Scientist: The target is a Fic family protein from Parasutterella: MKKWCYEVNEKRNELLKSGDIYDKYLFTFESHLDLLTIHPWVDGNGRTSRLVMNQLQFELGLIPAKILKEDIAEYIDALIKAREGHDPSVFSSFMMALHIRNLQAEITEFKKSQEVSEDKTIFS

The starting design is a helical minibinder of 83 residues: MSVEEIAEKVDLRELITWAILLMKLRNGDVSEEVVERLLKLVDDDDDDDEELKELVRAARSGDADARIKLFDAIVERIEKKMQ

Predicted structure:
């Protein structure tokens, strides 16, 4: 735990200076997987570890990546596949895609809400 | 799009950058860092976008309606590009 915190804090400070958006997210997803590997019994569903990941994302100036209730099963499956296959990219690619899907949904919903507002302006 | 479909795309770096910059624009960020990066990502070689340039100037001057129109215009271009 102390080694993980030290290394994460050092990398966070480096990324704040020169990291792009993708590299920042990738780092947070990889760090999350590492934490779960070090402390598997602390949080069987990853709830506490996800809060830590979200705090790190906030510190990097990112929009925190959330895992919705309906996505929990796939999230756990991705964790298991990455660990058993010794391939962290399985997990980081899943998390990246999940976050993109959720952001795209928010963008679409915002666009729809503005179309309703524009209709009201016409009648006023 | 499903998570599986997005994960198979080779351009995840571009996709996450798009999404975050659009969310920042939605949230009121009209900085050159956000707007110029979005415009570079949607640029077509032969596009003459004087209307888009006017939206950028107005949005950066604090015109909230222009910011929303700029957001919509960028989303439409992204959707065409991803077809």
């Amino acid at each position: 735990m102390k080694k993980w915190c030290y290394e994460v804090n050092e990398k966070r400070n480096e990324l704040l200076k020169s990291g792009d958006i993708y590299d920042k997210y990738l780092f947070t997803f990889e760090s999350h997987l590492d934490l779960l590997t070090i402390h598997p019994w602390v949080d069987g569903n990853g709830r506490t570890s996800r809060l830590v990941m979200n705090q790190l994302q906030f510190e990097l100036g990112l929009i925190p990546a959330k895992i919705l209730k309906e996505d929990i099963a796939e999230y756990i499956d991705a964790l298991i596949k990455a660990r058993e296959g010794h391939d962290p990219s399985v997990f980081s690619s899943f998390m990246m895609a999940l976050h993109i899907r959720n952001l795209q949904a928010e963008i679409t919903e915002f666009k729809k809400s503005q179309e309703v507002s524009e209709d009201k302006t016409i009648f006023s | 799009m499903s998570v599986e479909e997005i994960a198979e795309k080779v351009d995840l770096r571009e996709l996450i950058t798009w999404a975050i910059l659009l969310m920042k624009l939605r949230n009121g960020d009209v900085s050159e860092e956000v707007v110029e990066r979005l415009l570079k990502l949607v640029d077509d070689d032969d596009d003459d976008d004087e209307e888009l340039k006017e939206l950028v100037r107005a949005a950066r001057s604090g015109d909230a309606d222009a910011r929303i129109k700029l957001f919509d215009a960028i989303v439409e271009r992204i959707e065409k590009k991803m077809q």

Where do they meet?

Colleague: Binder helices 1, 2 and 5 lie against a largely hydrophobic target surface formed by residues 93 to 114, I21, Y22, Y25 and I63. All structures and binding changes here come from computational modelling, not measurement. The best design so far serves as the template.

Scientist: Binder L12 grazes target Y22 and I100, while binder I20 contacts target I21, Y25, I63 and L103. Would L12M with I20V strengthen binding?

Colleague: Yes, it is predicted to, and this becomes the template. M12 settles against target M96, A97 and I100, while V20 keeps only I21 and Y25. Methionine's reach may help, but neither mutation can take the credit alone.

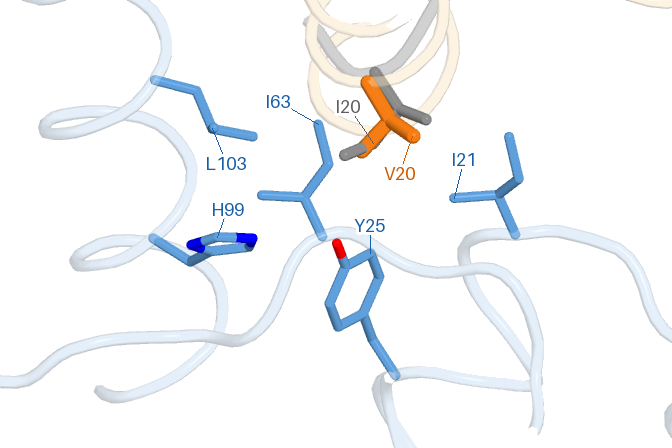
I20V near target I21, Y25, I63 and L103, with the old side chain gray, the new one orange and target residues blue. Each close-up shows one of several predicted models, with close polar atoms joined by dashes; the text goes by what most predictions agree on, which may be fewer bonds.

Scientist: Binder I16 sits among target I21, Y22, Y25, H99 and I100, and binder K24 hydrogen-bonds to target G61's backbone. True or false: I16D with K24E weakens binding.

Colleague: True, drastically in the prediction, which finds no reliable binding arrangement. Burying aspartate among hydrophobic residues is probably costly, and glutamate cannot donate lysine's hydrogen bond.

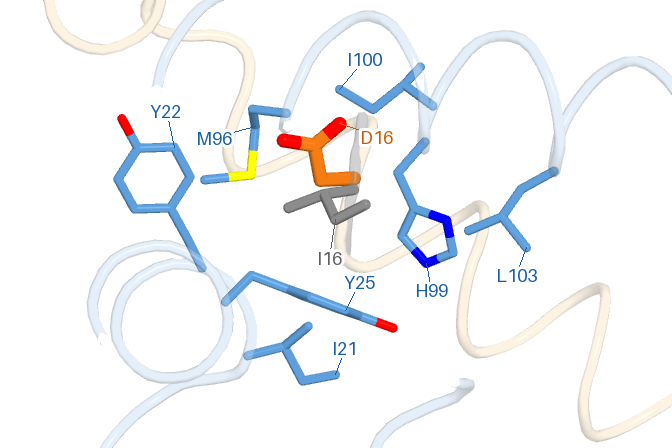
I16D overlaid on the template's pose, near target I21, Y22, Y25 and I100.

Scientist: Binder A7 brushes target A97, and binder M23 contacts target I63, L103, E106 and I107. Would A7M with M23F favor binding?

Colleague: No, the model disfavors it. M7 reaches target S93, F94 and A97, but F23 loses I107, and binder E4 approaches the like-charged target E74. A rigid ring may fit poorly at 23.

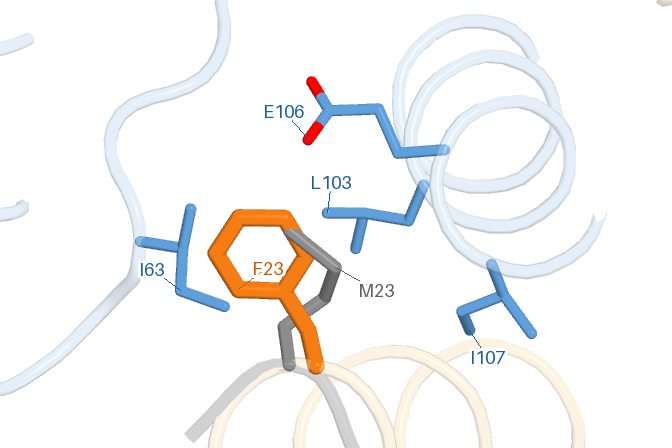
M23F near target I63, L103, E106 and I107.

Scientist: Next is I16P, in that hydrophobic cluster, with T17K, where the threonine skims target I21. Weaker or stronger?

Colleague: Much weaker, by prediction, with no dependable placement on the target. Proline could disrupt helix 2, though this pair cannot separate its effect from the lysine's.

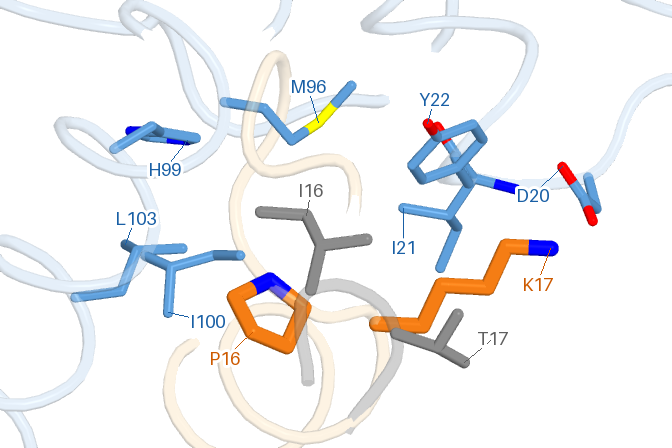
I16P and T17K overlaid on the template's pose, near target D20, I21, Y22 and I100.

Scientist: What affinity change is expected from I16P alone?

Colleague: A large decrease, again without a trustworthy pose, so proline is enough. It lacks the backbone hydrogen a helix needs and probably cannot fill isoleucine's space.

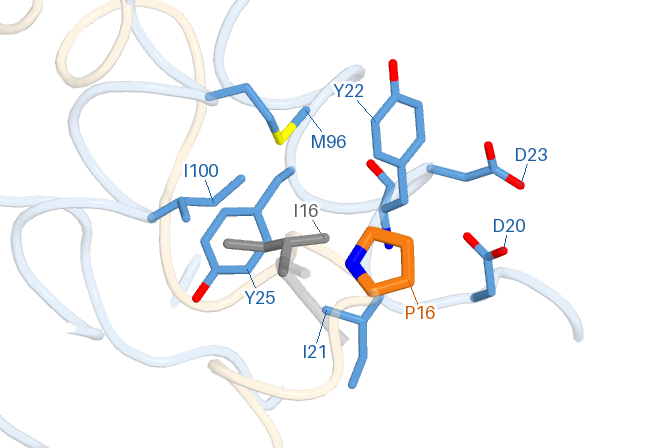
I16P overlaid on the template's pose, near target I21, Y22, Y25 and I100.

Scientist: Binder R13 forms salt bridges with target D20 and D23 and leans on Y22. Binder L21 touches target I21. Is the target held less tightly after R13K with L21M?

Colleague: Yes, less tightly in the model. M21 keeps its contact and K13 keeps D20 and Y22, but the D23 bridge goes, as do several contacts of binder V3. Arginine's broad charged group may span two aspartates better.

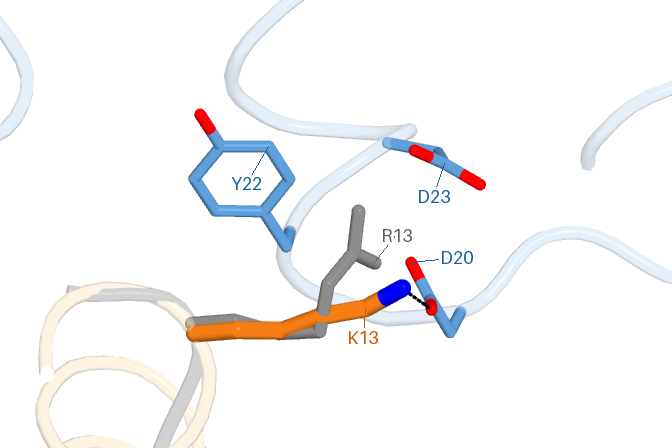
R13K near target D20, Y22 and D23.

Scientist: Back to binder A7, just touching target A97. Would A7V strengthen binding?

Colleague: No, predicted binding stays about the same. V7 rests on target A97 while binder V3 loses it, perhaps an even trade.

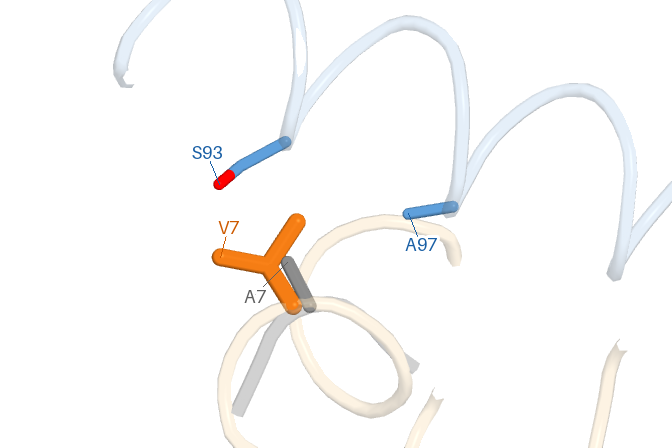
A7V near target S93 and A97.

Scientist: True or false: M23L, against target I63, L103, E106 and I107, makes the binder hold less well.

Colleague: False; it is modelled to bind about as well. Leucine keeps all four partners, so another aliphatic side chain seems to serve.

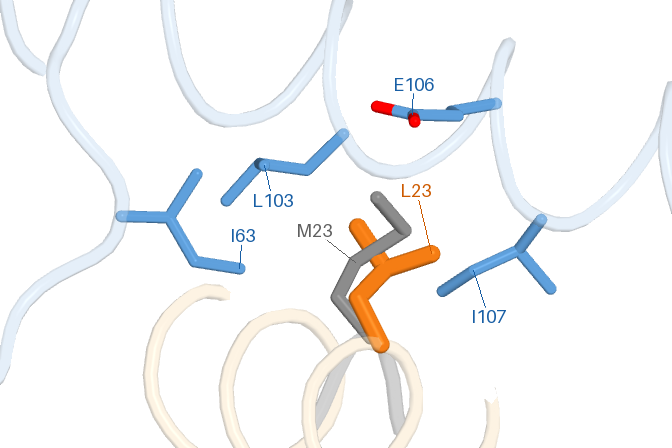
M23L near target I63, L103, E106 and I107.

Scientist: Binder D65, in helix 5, has no lasting target contact. Would D65K favor binding?

Colleague: Predicted binding is essentially unaffected. Lysine finds no steady partner either, which probably explains why reversing the charge matters little.

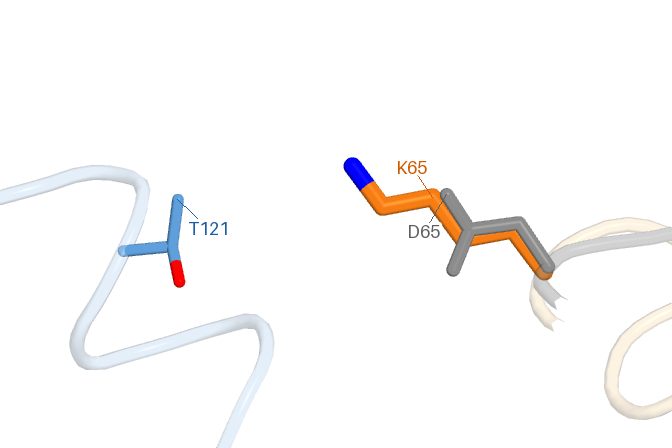
D65K with target T121.

Scientist: Binder I6 contacts target A97, I100 and R101, and M23 has those same four partners. Is I6F with M23Y weaker or stronger?

Colleague: Far weaker, the model suggests. F6 keeps its partners, but Y23 loses target E106 and I107. Both designs with a ring at 23 lose I107, hinting at poor fit, though each carries a second mutation.

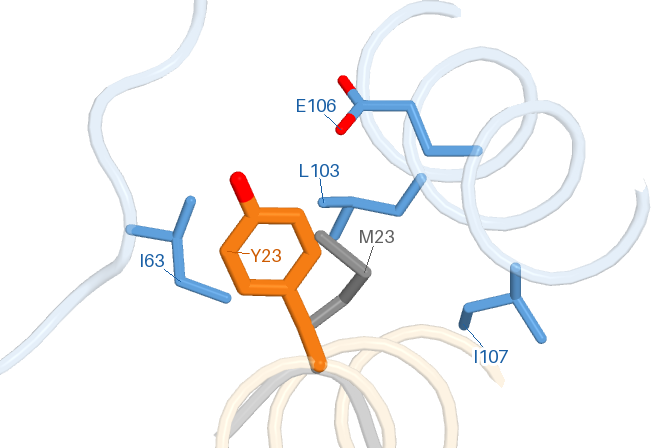
M23Y near target I63, L103, E106 and I107.

Scientist: Binder V20 touches target I21 and Y25, and K24 bonds to target G61's backbone. What affinity change is expected from V20T with K24N?

Colleague: None to speak of. Threonine, shaped like valine, keeps both contacts, while N24 only grazes target G61 and I63. That hydrogen bond looks dispensable.

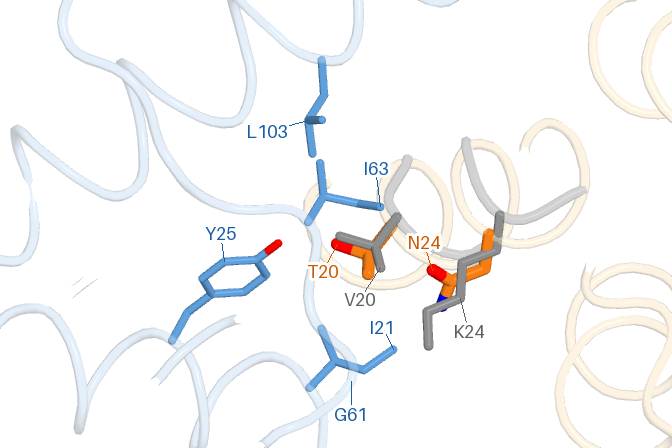
V20T and K24N near target I21, Y25, G61 and I63.

Scientist: Binder L15 rests on target I100. Does L15V loosen the hold?

Colleague: No, it is predicted to tighten it, and this becomes the template. V15 still touches I100. Binder M12 gains target S93 and binder E79 forms a salt bridge with target K111, although binder I16 loses I21 and H99. The smaller side chain may let the helices settle differently.

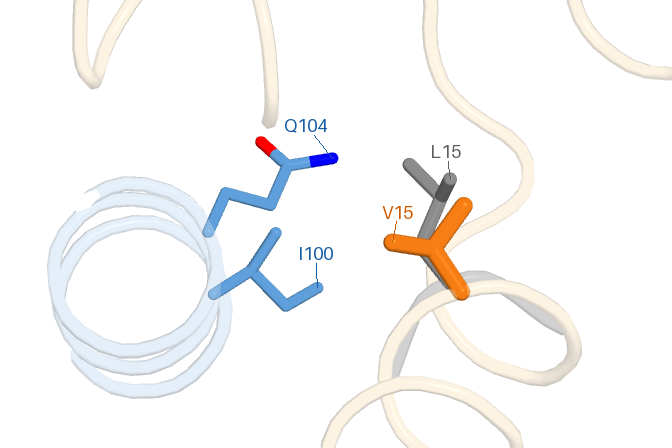
L15V near target I100 and Q104.

Scientist: Binder M12 now contacts target S93, M96, A97 and I100, while binder V56 has no steady partner. Would M12L with V56A strengthen binding?

Colleague: No, the prediction hardly moves. L12 keeps all but A97, A56 stays out of contact, and the bridge to target K111 disappears. Neither methionine nor that bridge seems essential here.

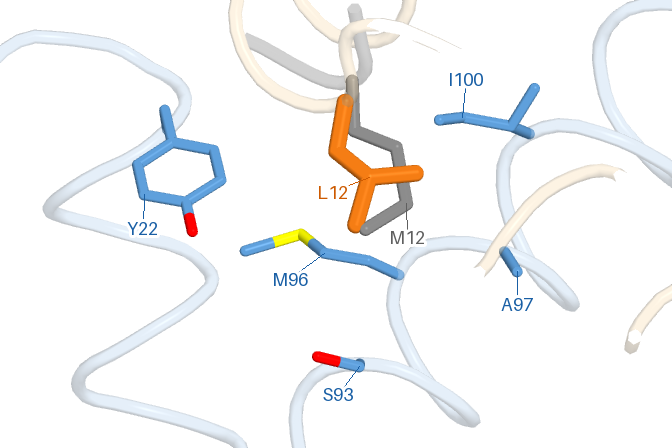
M12L near target S93, M96, A97 and I100.

Scientist: Binder V3 contacts target F94, A97, L98 and R101, and D65 remains unengaged. True or false: V3I with D65E weakens binding.

Colleague: False; computed binding is about equal. I3 has the same partners and E65 none, so these conservative changes apparently add little.

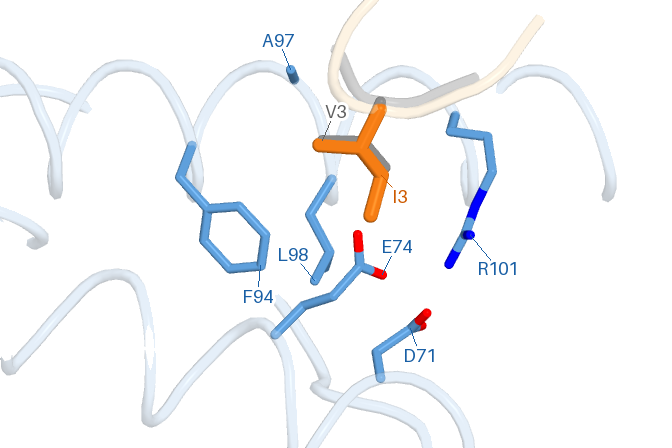
V3I near target F94, A97, L98 and R101.

Scientist: Would M12F with M23L favor binding, given that the methionines cover the target patches around M96 and L103?

Colleague: It makes little predicted difference. F12 keeps methionine's partners and adds target Y22, while L23 preserves its contacts. Position 12 seems to have room for a ring, without clear benefit.

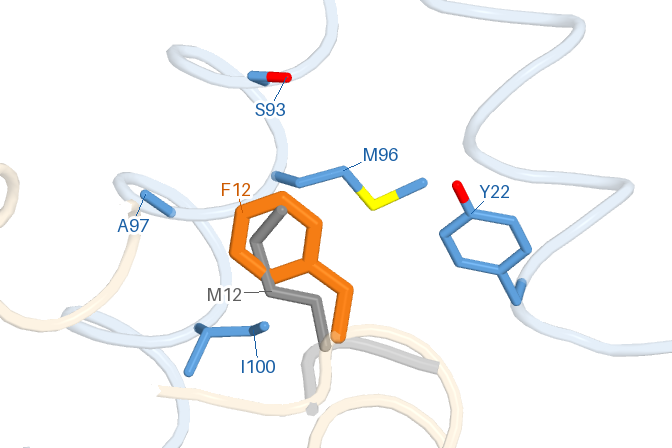
M12F near target Y22, S93, M96, A97 and I100.

Scientist: Binder A7 now lightly touches target S93 and A97. Is A7R weaker or stronger?

Colleague: Probably neither; the predictions are roughly equal. R7 hydrogen-bonds to target S93 and lies against F94 and A97, but binder E79 loses target K111. The gain and loss may cancel.

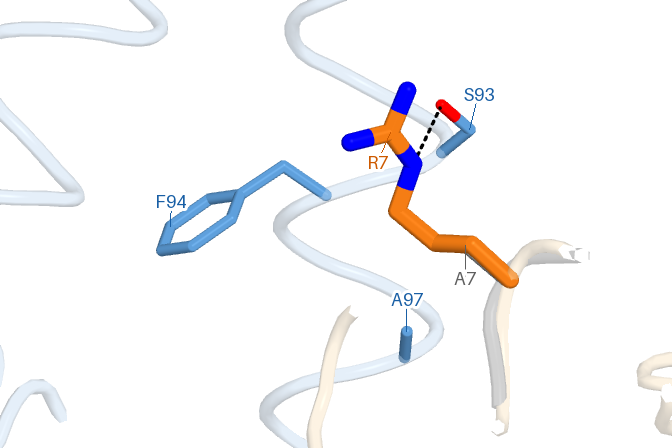
A7R near target S93, F94 and A97.

Scientist: Binder R13 bridges target D20 and D23, and binder F71 contacts target F110. What affinity change is expected from R13F with F71I?

Colleague: A large decrease. F13 touches target D20 and Y22 but cannot form salt bridges, while I71 still meets F110. Losing the charge is the likelier cause, though the shorter side chain at 71 may contribute.

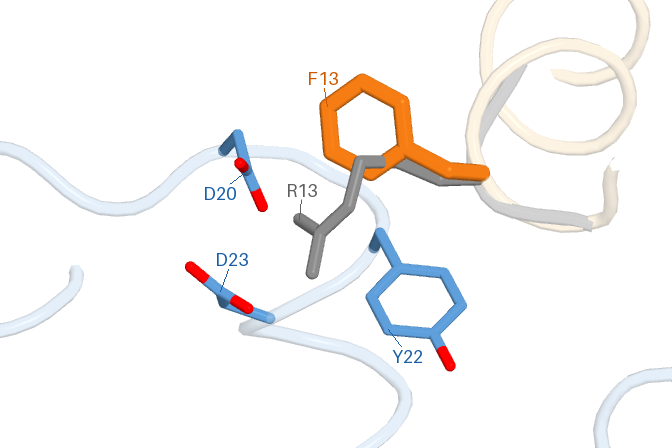
R13F near target D20, Y22 and D23.

Scientist: Which design comes out best overall?

Colleague: The one carrying L12M, L15V and I20V, predicted to bind far better than the start, with a confidently modelled interface: MSVEEIAEKVDMREVITWAVLLMKLRNGDVSEEVVERLLKLVDDDDDDDEELKELVRAARSGDADARIKLFDAIVERIEKKMQ

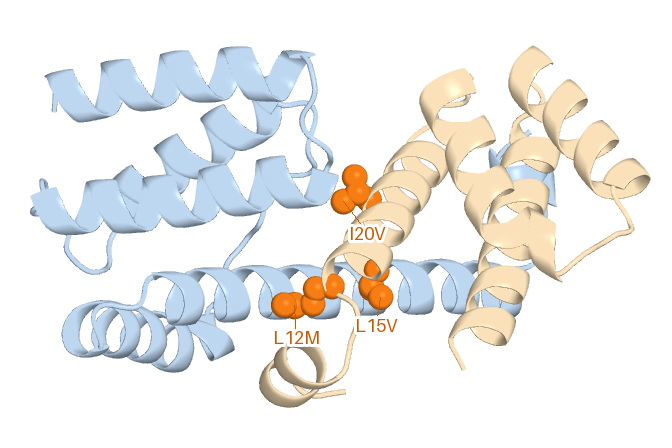
The final complex, with the target pale blue, the binder pale orange and the side chains that differ from the start as orange spheres.

Scientist: So what does this target want from a binder?

Colleague: The predictions favor an intact helix 2 with a hydrophobic core. Binder I16 fits among target Y22, Y25, M96 and I100, and methionine or leucine at 23 spans target I63, L103, E106 and I107. Arginine at 13 pairs with target D20 and D23. Valine suits 15, valine or threonine fits 20, and 12 accepts methionine, leucine or phenylalanine.

On the flanks, binder V3 and I6 cover the target around A97, while binder I68, F71 and V75 meet target F110, K111 and Q114. Extra contacts at 7 and charge changes at 65 bring no predicted gain. Avoid proline at 16 and, on the less certain evidence of paired mutations, aspartate at 16, aromatic rings at 23 and replacing R13.